# Nanobody edits at the helix and strand edge of LSm6

A phenylalanine on the N-terminal helix is the most distinctive residue of this site on the U6 snRNA-associated Sm-like protein LSm6, from Dikarya. In the starting model, side chains from the nanobody's framework and all three CDRs surrounded its ring. CDR2 lay against the end of the helix, and CDR3 paired with a strand near the target's C-terminus.

Target sequence: MSDPSKFLSGIRGERVVVKLHSGIEYKGRLQSIDSFMNIVLHDSSEHINNNLTHKYNDMFIRGNNVLYISAD

Starting nanobody: QVQLQESGGGLVQAGDSLRLSCAASGRISSKYLMGWFRQAPGKEREFVAASGSRTVYDDSVKGRFTISRNNAKNTVYLQMNSLKPEDTAVYYCVAGSKGLIYLGPDFEKSLYWGQGTQVTVSS

Folding the sequences together gives this model.
């Protein structure tokens, strides 16, 4: 059993960049992450080609779309 | 660029305590995710504890193990109390890389890993 979500929960409250397989990036404060790598971001923004395209309060990202997560 | 070195493992009796230490070479940010995984013979590595902006424990060790860190020394500790034979494993210190925290199916490759220290708990 190797559950990345438990380890990654140690950075809840931190700002992250979530890159999707589609190439879209979401930046926001990591609010929650579950065992399927579903992610909720707070104070989030959508970025395409380094351009801000949308802002959201809370954003849900399905785990299967996540390519990587990095520090903002 | 980060090397991790564990110490403090050994052979103990059930009910005993041990304290593991992990020193990191190179400067790691005070908010960097550090933690411990363990691997028993013939089993997959499993999460034990993590320390970042928050502290997280696997349910199997809650109330018995305590993770702590000294950011000035780039050192993380694991205080293990009330040890059970089931805790027998090689314990690995881990640290998240600054830029990349999670890389899909290659998650374990996105972490820095120590060499491991053996903990053996006899009944």
């Amino acid at each position: 059993m190797s559950d990345p979500s438990k380890f990654l929960s140690g950075i809840r409250g931190e700002r992250v960049v979530v890159k999707l397989h589609s190439g879209i990036e979401y930046k926001g404060r990591l609010q929650s992450i579950d065992s399927f790598m579903n992610i909720v971001l707070h104070d989030s923004s959508e970025h395409i080609n380094n351009n801000l395209t949308h802002k959201y309060n809370d954003m849900f990202i399905r785990g299967n779309n996540v390519l990587y997560i990095s520090a903002d | 660029q980060v090397q991790l070195q564990e110490s403090g493992g050994g052979l103990v009796q059930a009910g005993d305590s041990l304290r593991l230490s992990c020193a990191a070479s190179g400067r790691i940010s005070s908010k960097y995710l550090m933690g411990w995984f363990r691997q028993a013979p013939g089993k997959e590595r499993e999460f034990v504890a993590a320390s970042g902006s928050r502290t997280v424990y696997d349910d199997s060790v809650k109330g018995r193990f305590t993770i702590s860190r000294n950011n000035a020394k780039n050192t993380v500790y694991l205080q293990m109390n009330s040890l059970k034979p089931e805790d027998t494993a090689v314990y690995y210190c881990v640290a998240g890389s600054k830029g990349l925290i999670y890389l899909g199916p290659d998650f374990e490759k996105s972490l820095y890993w120590g060499q491991g220290t053996q903990v053996t708990v006899s009944s």

None of these binders was made or assayed, and every structure and outcome is a computed prediction. Residues are numbered sequentially along each chain, without an antibody numbering scheme. All edits were in the binder, and each variant was compared with the current lead, initially the starting nanobody.

## L33I+L111K

Leu33 in CDR1 lay against target Phe7, Leu8, Gly10 and Ile11, and Leu111 in CDR3 also met Phe7. Replacing them with isoleucine and lysine was predicted to destabilize the complex severely, and the variant was dropped. No reliable binding geometry emerged. A charge beside the target's aromatic ring may have been costly, but neither edit was tried alone.

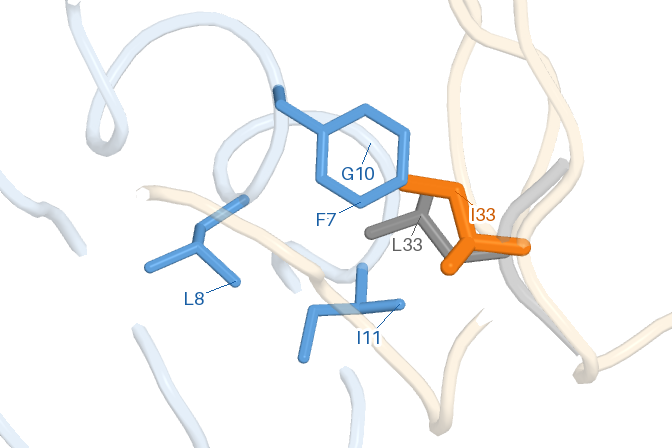
L33I overlaid on the earlier pose, with the old side chain in gray, the new one in orange, and target Phe7, Leu8, Gly10 and Ile11 in blue. Each close-up shows one of several predicted models, with close polar atoms joined by dashes; only those that persist from model to model count as bonds in the text.

## L100V+Y102P+F107S

In CDR3, Leu100 touched target Tyr68, and Phe107 covered target Pro4, Phe7 and Leu8. Binder Tyr102 sat among target Pro4, Leu8, Met37, Val66 and Ile69, its backbone hydrogen-bonded to that of Ile69. The predicted effect was strongly negative, and the lead stood. The variant could not be placed with confidence. Proline lacks the amide hydrogen used in strand pairing and serine offers little nonpolar surface, so either could have contributed.

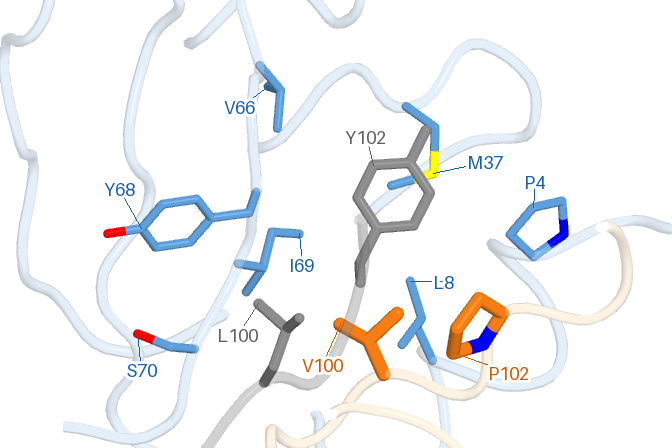
Y102P and L100V overlaid on the earlier pose, near target Pro4, Leu8, Met37, Tyr68 and Ile69.

## I101M

Ile101 in CDR3 contacted target Leu8, Ile69 and Ser70 and paired with the Ile69 backbone. With methionine there, the predicted effect was neutral, and the edit was not adopted. The new side chain reached target Ile11, Ser70 and Ala71 while the backbone bond held, which suggests an even trade of packing partners.

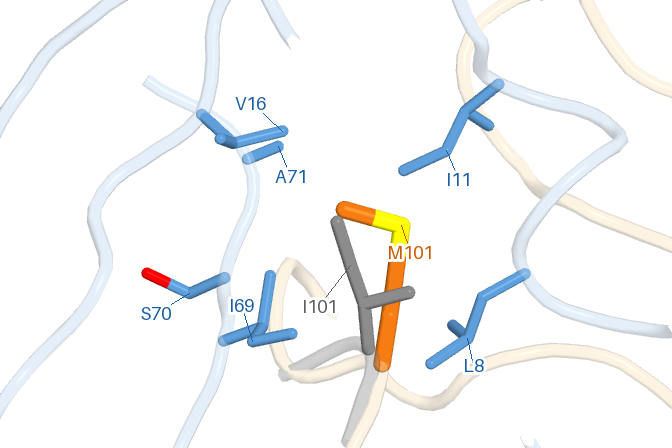
I101M among target Leu8, Ile11, Val16, Ile69, Ser70 and Ala71.

## S53R+F107W

Ser53 in CDR2 hydrogen-bonded to the target backbone at Gly10 and Arg12 and touched Glu14. Phe107 in CDR3 rested on target Pro4, Phe7 and Leu8. Together the edits were predicted to stabilize the complex, and the variant became the current lead.

Arg53 kept the backbone bond to target Gly10 and lay along Gly13 and Glu14. Trp107 moved toward the target's N-terminus, covering Ser2, Asp3 and Pro4 and bonding to the Ser2 backbone. A positive charge near glutamate and a broader ring able to donate a hydrogen bond are both plausible benefits, though their shares could not be separated.

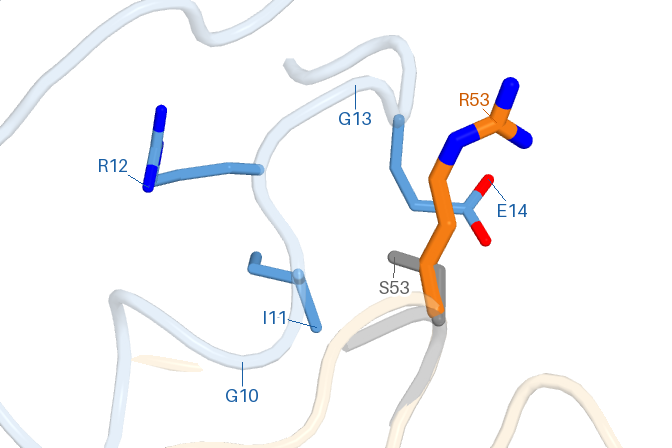
S53R beside the target stretch from Gly10 to Glu14.

## K31Y+Y102V+W107I

Lys31 in CDR1 had no lasting contact with the target. In CDR3, Tyr102 bridged the target's helix and strand, and Trp107 covered its N-terminus. The predicted effect was negative, so the edits were discarded.

Tyr31 found no steady partner. Val102 kept its backbone bond but lost target Pro4, Val66 and Tyr68, while Ile107 touched target Pro4, Leu8 and Met37 without the bond to Ser2. Shrinking both aromatic residues probably cost more than new contacts elsewhere returned.

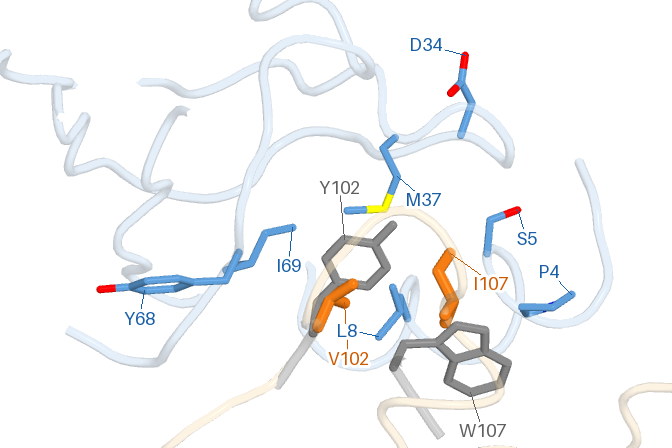
Y102V and W107I with target Pro4, Leu8, Met37, Tyr68 and Ile69.

## L33W+G35I+L103V

In CDR1, Leu33 lay along the target helix and Gly35 grazed Phe7 on it. Leu103 in CDR3 only brushed target Leu67 and Tyr68. Predicted stability was about the same, and the lead was retained.

Trp33 and Ile35 both met target Phe7, and Val103 settled on target Tyr68. However, binder Phe37 lost its contact with Phe7, and Arg53 lost its bond to target Gly10. The added bulk seems to have rearranged the interface for no net gain.

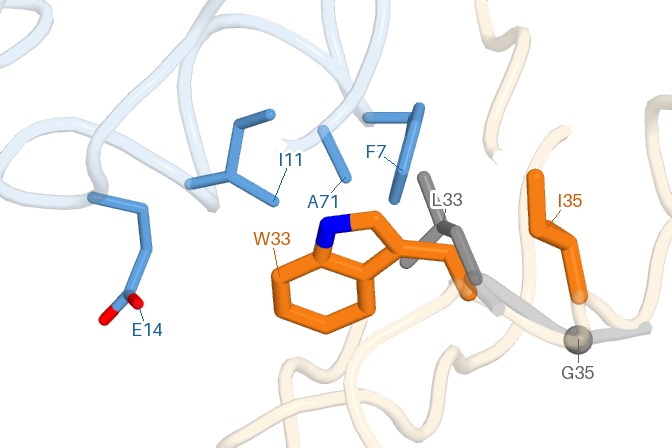
L33W and G35I near target Phe7, Ile11, Glu14 and Ala71, with the old binder overlaid on the new pose.

## G99S

Gly99 in CDR3 shared a backbone hydrogen bond with target Ala71. Serine here was predicted to stabilize the complex and was carried forward. Ser99 lacked that bond and only skimmed target Ser70, so the contacts do not explain the gain. One possibility is that replacing a flexible glycine favored a useful loop shape.

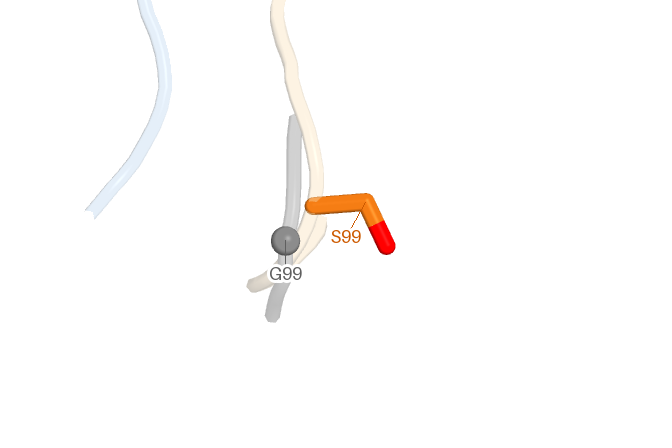
G99S, with no target residue near enough to be drawn.

## I101M+G104A+S110G

All three edits fell in CDR3. In the current lead, Ile101 held only its backbone bond to target Ile69, Gly104 scarcely reached target Leu67, and Ser110 had no steady partner. The predicted effect was positive, and this variant took over as the lead.

Met101 contacted target Ile11, Ser70 and Ala71. Ala104 rested on target Leu67 and bonded to its backbone, while Gly110 stayed out of contact. Binder Tyr102 regained target Pro4, Leu8 and Met37 as binder Leu103 withdrew from Met37 and Val66. Longer strand pairing may have helped, but no edit can take sole credit, and I101M alone had been neutral in the starting design.

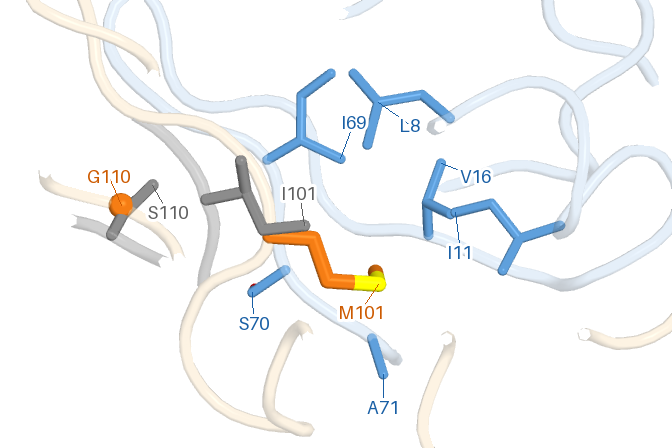
I101M and S110G, shown with target Leu8, Ile11, Ile69, Ser70 and Ala71.

## Y102H

Tyr102 in CDR3 now nestled among target Pro4, Leu8, Met37, Val66, Tyr68 and Ile69. Histidine was predicted to destabilize the complex greatly, and tyrosine stayed. His102 touched only target Tyr68 and lost the backbone bond to Ile69, and binder Met101 and Ala104 lost packing too. The smaller, more polar ring probably suited this hydrophobic patch poorly, loosening the surrounding loop.

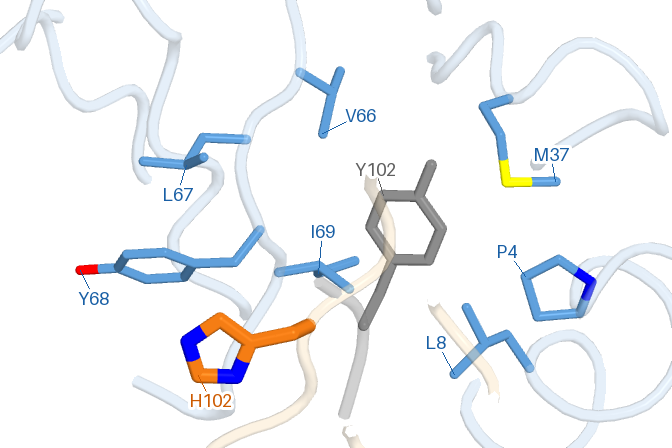
Y102H with target Pro4, Leu8, Met37 and Val66 through Ile69.

## G35S+R54Y+L100I

Gly35 in CDR1 lay at the margin of target Phe7, and Leu100 in CDR3 leaned on target Tyr68. Arg54 in CDR2 touched target Gly10 and Arg12 and hydrogen-bonded to the backbone of each. The combination had a large negative predicted effect and was set aside.

Tyr54 still touched target Arg12 and removed a pairing of like charges, but the hydrogen bonds were gone. Ile100 left target Tyr68, and Ser35 met target Phe7 while binder Ala50 and Val94 lost it. Any of these changes could have mattered.

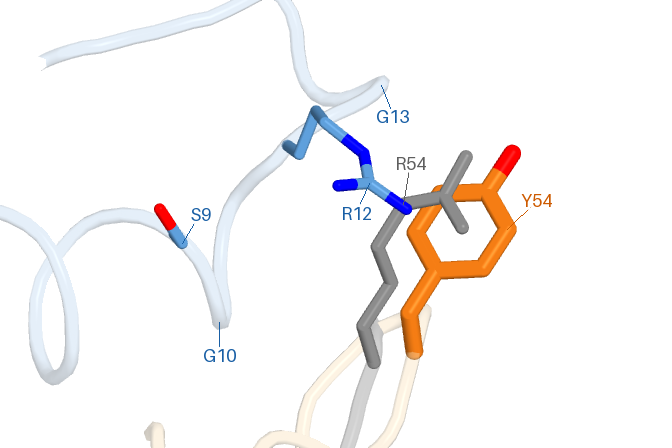
R54Y beside target Ser9, Gly10, Arg12 and Gly13.

## G35S

This variant changed only Gly35, the CDR1 residue just within reach of target Phe7. The predicted effect was strongly negative, and glycine was kept. Ser35 again contacted the ring as binder Ala50 and Val94 lost it, and binder Leu33 parted from target Leu8.

Serine alone was therefore enough for a large loss, leaving R54Y and L100I unjudged. Size is an incomplete explanation, because isoleucine had been tolerated here alongside other edits. A hydroxyl buried in a nonpolar pocket is the likelier cause.

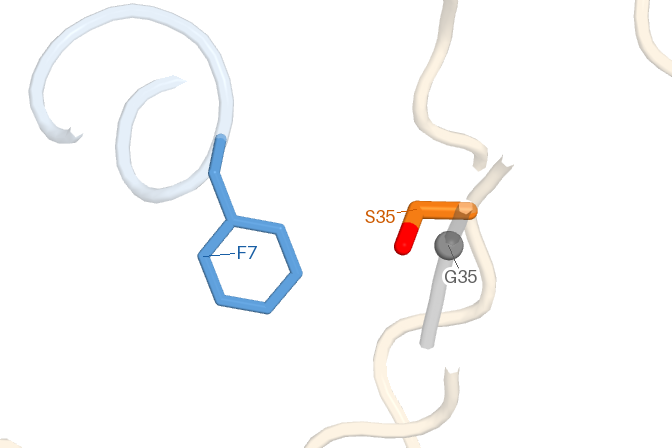
G35S next to target Phe7.

## Y102T

Threonine replaced the CDR3 tyrosine that spanned target Pro4, Leu8, Met37 and the strand around Ile69. It was predicted to destabilize the complex sharply and was not kept. Thr102 preserved the backbone bond to target Ile69 but packed only against Leu8, and its binder neighbors Leu100 and Met101 shifted. Strand pairing apparently could not make up for the missing ring.

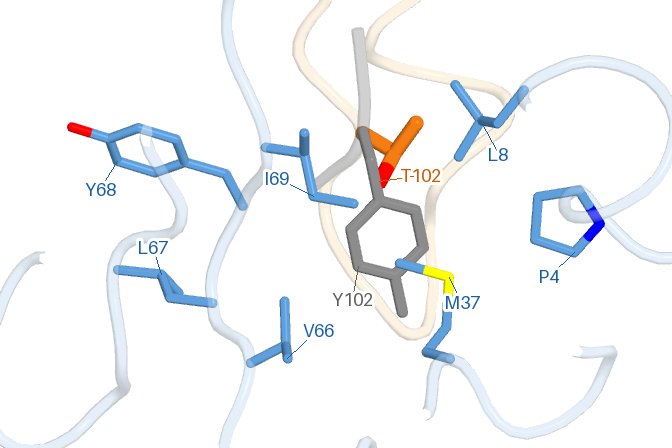
Y102T among target Pro4, Leu8, Met37, Val66, Tyr68 and Ile69.

## D58Y

Asp58 in CDR2 formed a salt bridge with target Lys6. Tyrosine left predicted stability essentially unchanged, so the lead remained. Tyr58 made no persistent contact, while binder Glu44 picked up target Met1. The salt bridge may have been worth little, as is common when water competes for both charges.

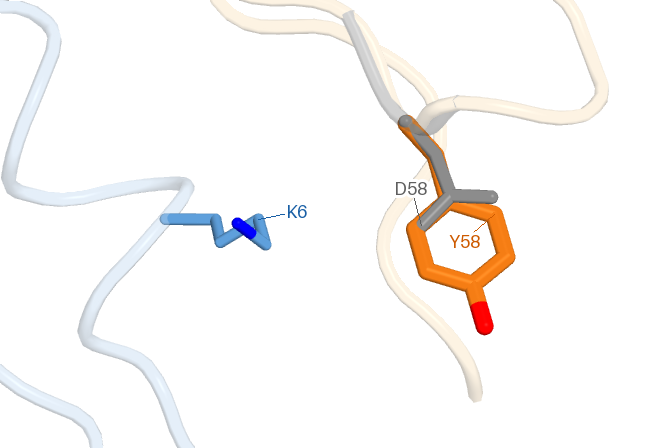
D58Y near target Lys6.

## K98T

Lys98 in CDR3 was hydrogen-bonded to target Ala71, backbone to backbone. The predicted effect of threonine was neutral, and the edit was not taken forward. Thr98 kept the bond and added packing against the same alanine, consistent with an interaction that did not need the lysine side chain.

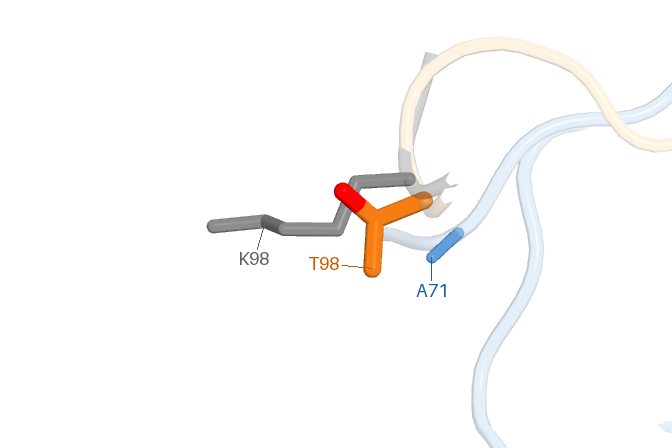
K98T beside target Ala71.

## D58S+K98I

These edits replaced Asp58, the CDR2 partner of target Lys6, and Lys98, the CDR3 partner of target Ala71. They were predicted to destabilize the complex substantially, and the lead was unchanged.

Ser58 had no steady contact. Ile98 kept the backbone bond and touched target Ile11 and Ala71, while binder Met101 lost both of these and Ser70. Since D58Y had removed the salt bridge without penalty, displacement of Met101 is a reasonable suspect, although neither edit was isolated.

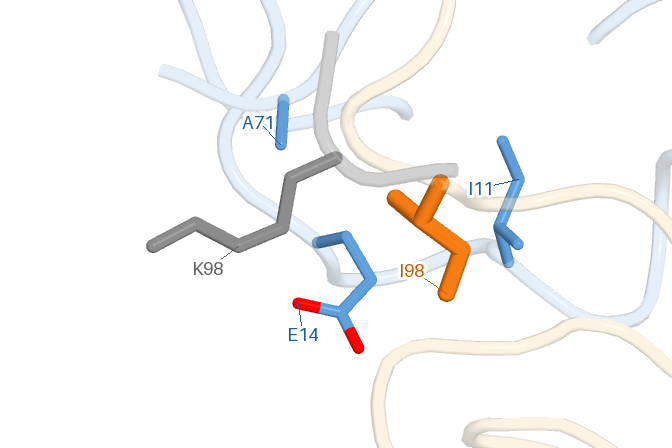
K98I with target Ile11, Glu14 and Ala71.

## G52T+Y102L+L103W

Gly52 in CDR2 lightly touched target Gly10. In CDR3, Tyr102 filled the patch between the target's helix and strand, and Leu103 grazed target Leu67 and Tyr68. A strongly negative predicted effect ruled the variant out.

Thr52 bonded to the backbone of target Gly10, but binder Arg53 lost its own bond there. Trp103 lay on target Leu67 and Tyr68, whereas Leu102 kept only its backbone bond and a contact with target Leu8. The resemblance to Y102T suggests that the lost ring contributed.

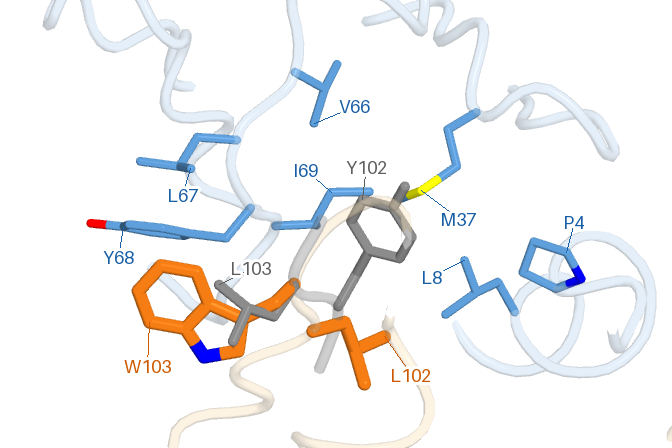
Y102L and L103W near target Pro4, Leu8, Met37 and Val66 through Ile69.

## L33F+D58P+Y102R

Leu33 in CDR1 contacted the target helix, Asp58 in CDR2 paired with target Lys6, and Tyr102 in CDR3 occupied the patch around target Met37. The edits were predicted to destabilize the complex heavily, and none was retained. The modelled placement was too uncertain to assign contacts. A charge in the hydrophobic patch is a plausible cause, as is backbone strain from proline.

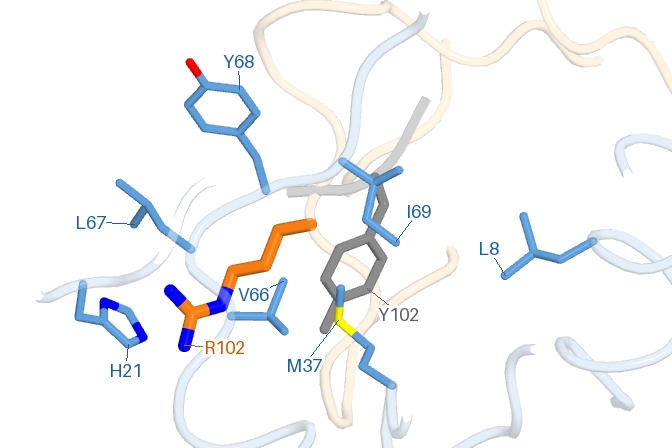
Y102R overlaid on the earlier pose, with target Leu8, His21, Met37 and Val66 through Ile69.

## R53I+V56T+L100P

In CDR2, Arg53 bonded to target Gly10 and lay along Gly13 and Glu14, while Val56 touched target Ser9. Leu100 in CDR3 rested on target Tyr68. The predicted effect was large and negative, and the lead held.

Most contacts survived. Ile53 lost target Gly13, binder Trp107 lost target Asp3, and Thr56 gained a bond to the backbone of target Lys6. These modest shifts do not explain so large a drop. Pro100 may have strained CDR3, or the charge near target Glu14 may have been missed.

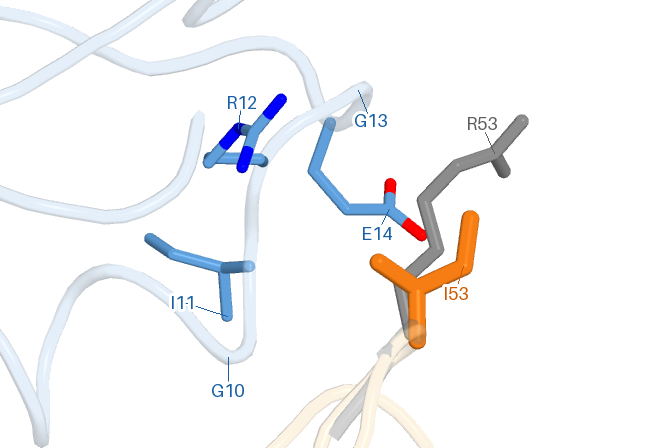
R53I alongside target Gly10 through Glu14.

## The resulting design and what the site favors

The best design carried S53R+G99S+I101M+G104A+F107W+S110G. It was predicted to form a far more stable complex than the starting nanobody, with a confidently modelled interface.

Final sequence: QVQLQESGGGLVQAGDSLRLSCAASGRISSKYLMGWFRQAPGKEREFVAASGRRTVYDDSVKGRFTISRNNAKNTVYLQMNSLKPEDTAVYYCVAGSKSLMYLAPDWEKGLYWGQGTQVTVSS

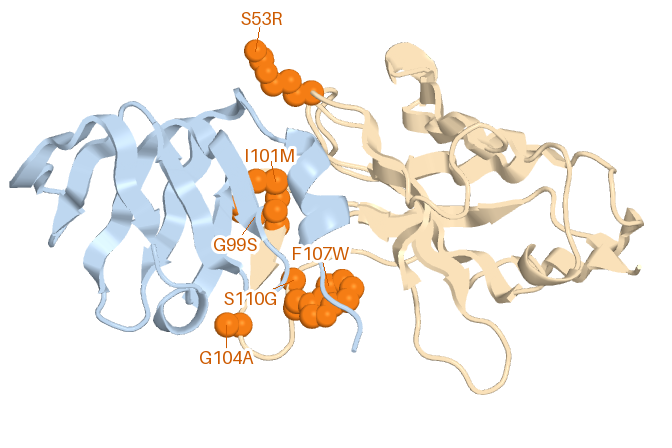
The whole final complex, with the target in pale blue, the binder in pale orange and side chains that differ from the start as orange spheres.

The predictions favor a nonpolar pocket around target Phe7, lined by binder Leu33, Phe37, Phe47, Ala50, Val94 and Leu111, with glycine at position 35. They also favor tyrosine at binder position 102, where it bridges target Pro4, Leu8, Met37 and the strand. Every variant that replaced it fared worse, and histidine and threonine each did so alone.

Around these anchors, the predictions favor CDR3 backbone pairing from positions 98, 101, 102 and 104 to target Ala71, Ile69 and Leu67, with CDR2 holding the backbone at the end of the target helix. Serine is preferred to glycine at binder position 99, the only gain traced to a single edit. A long, positively charged side chain at 53, tryptophan at 107, methionine at 101 and alanine at 104 are supported only as parts of combinations.

Binder positions 58 and 98 tolerated tyrosine and threonine respectively, but not the pair D58S+K98I. The predictions argue most directly against serine at 35 and smaller polar residues at 102. Less directly, they discourage charges at either hydrophobic anchor and proline in the strand-pairing stretch of CDR3.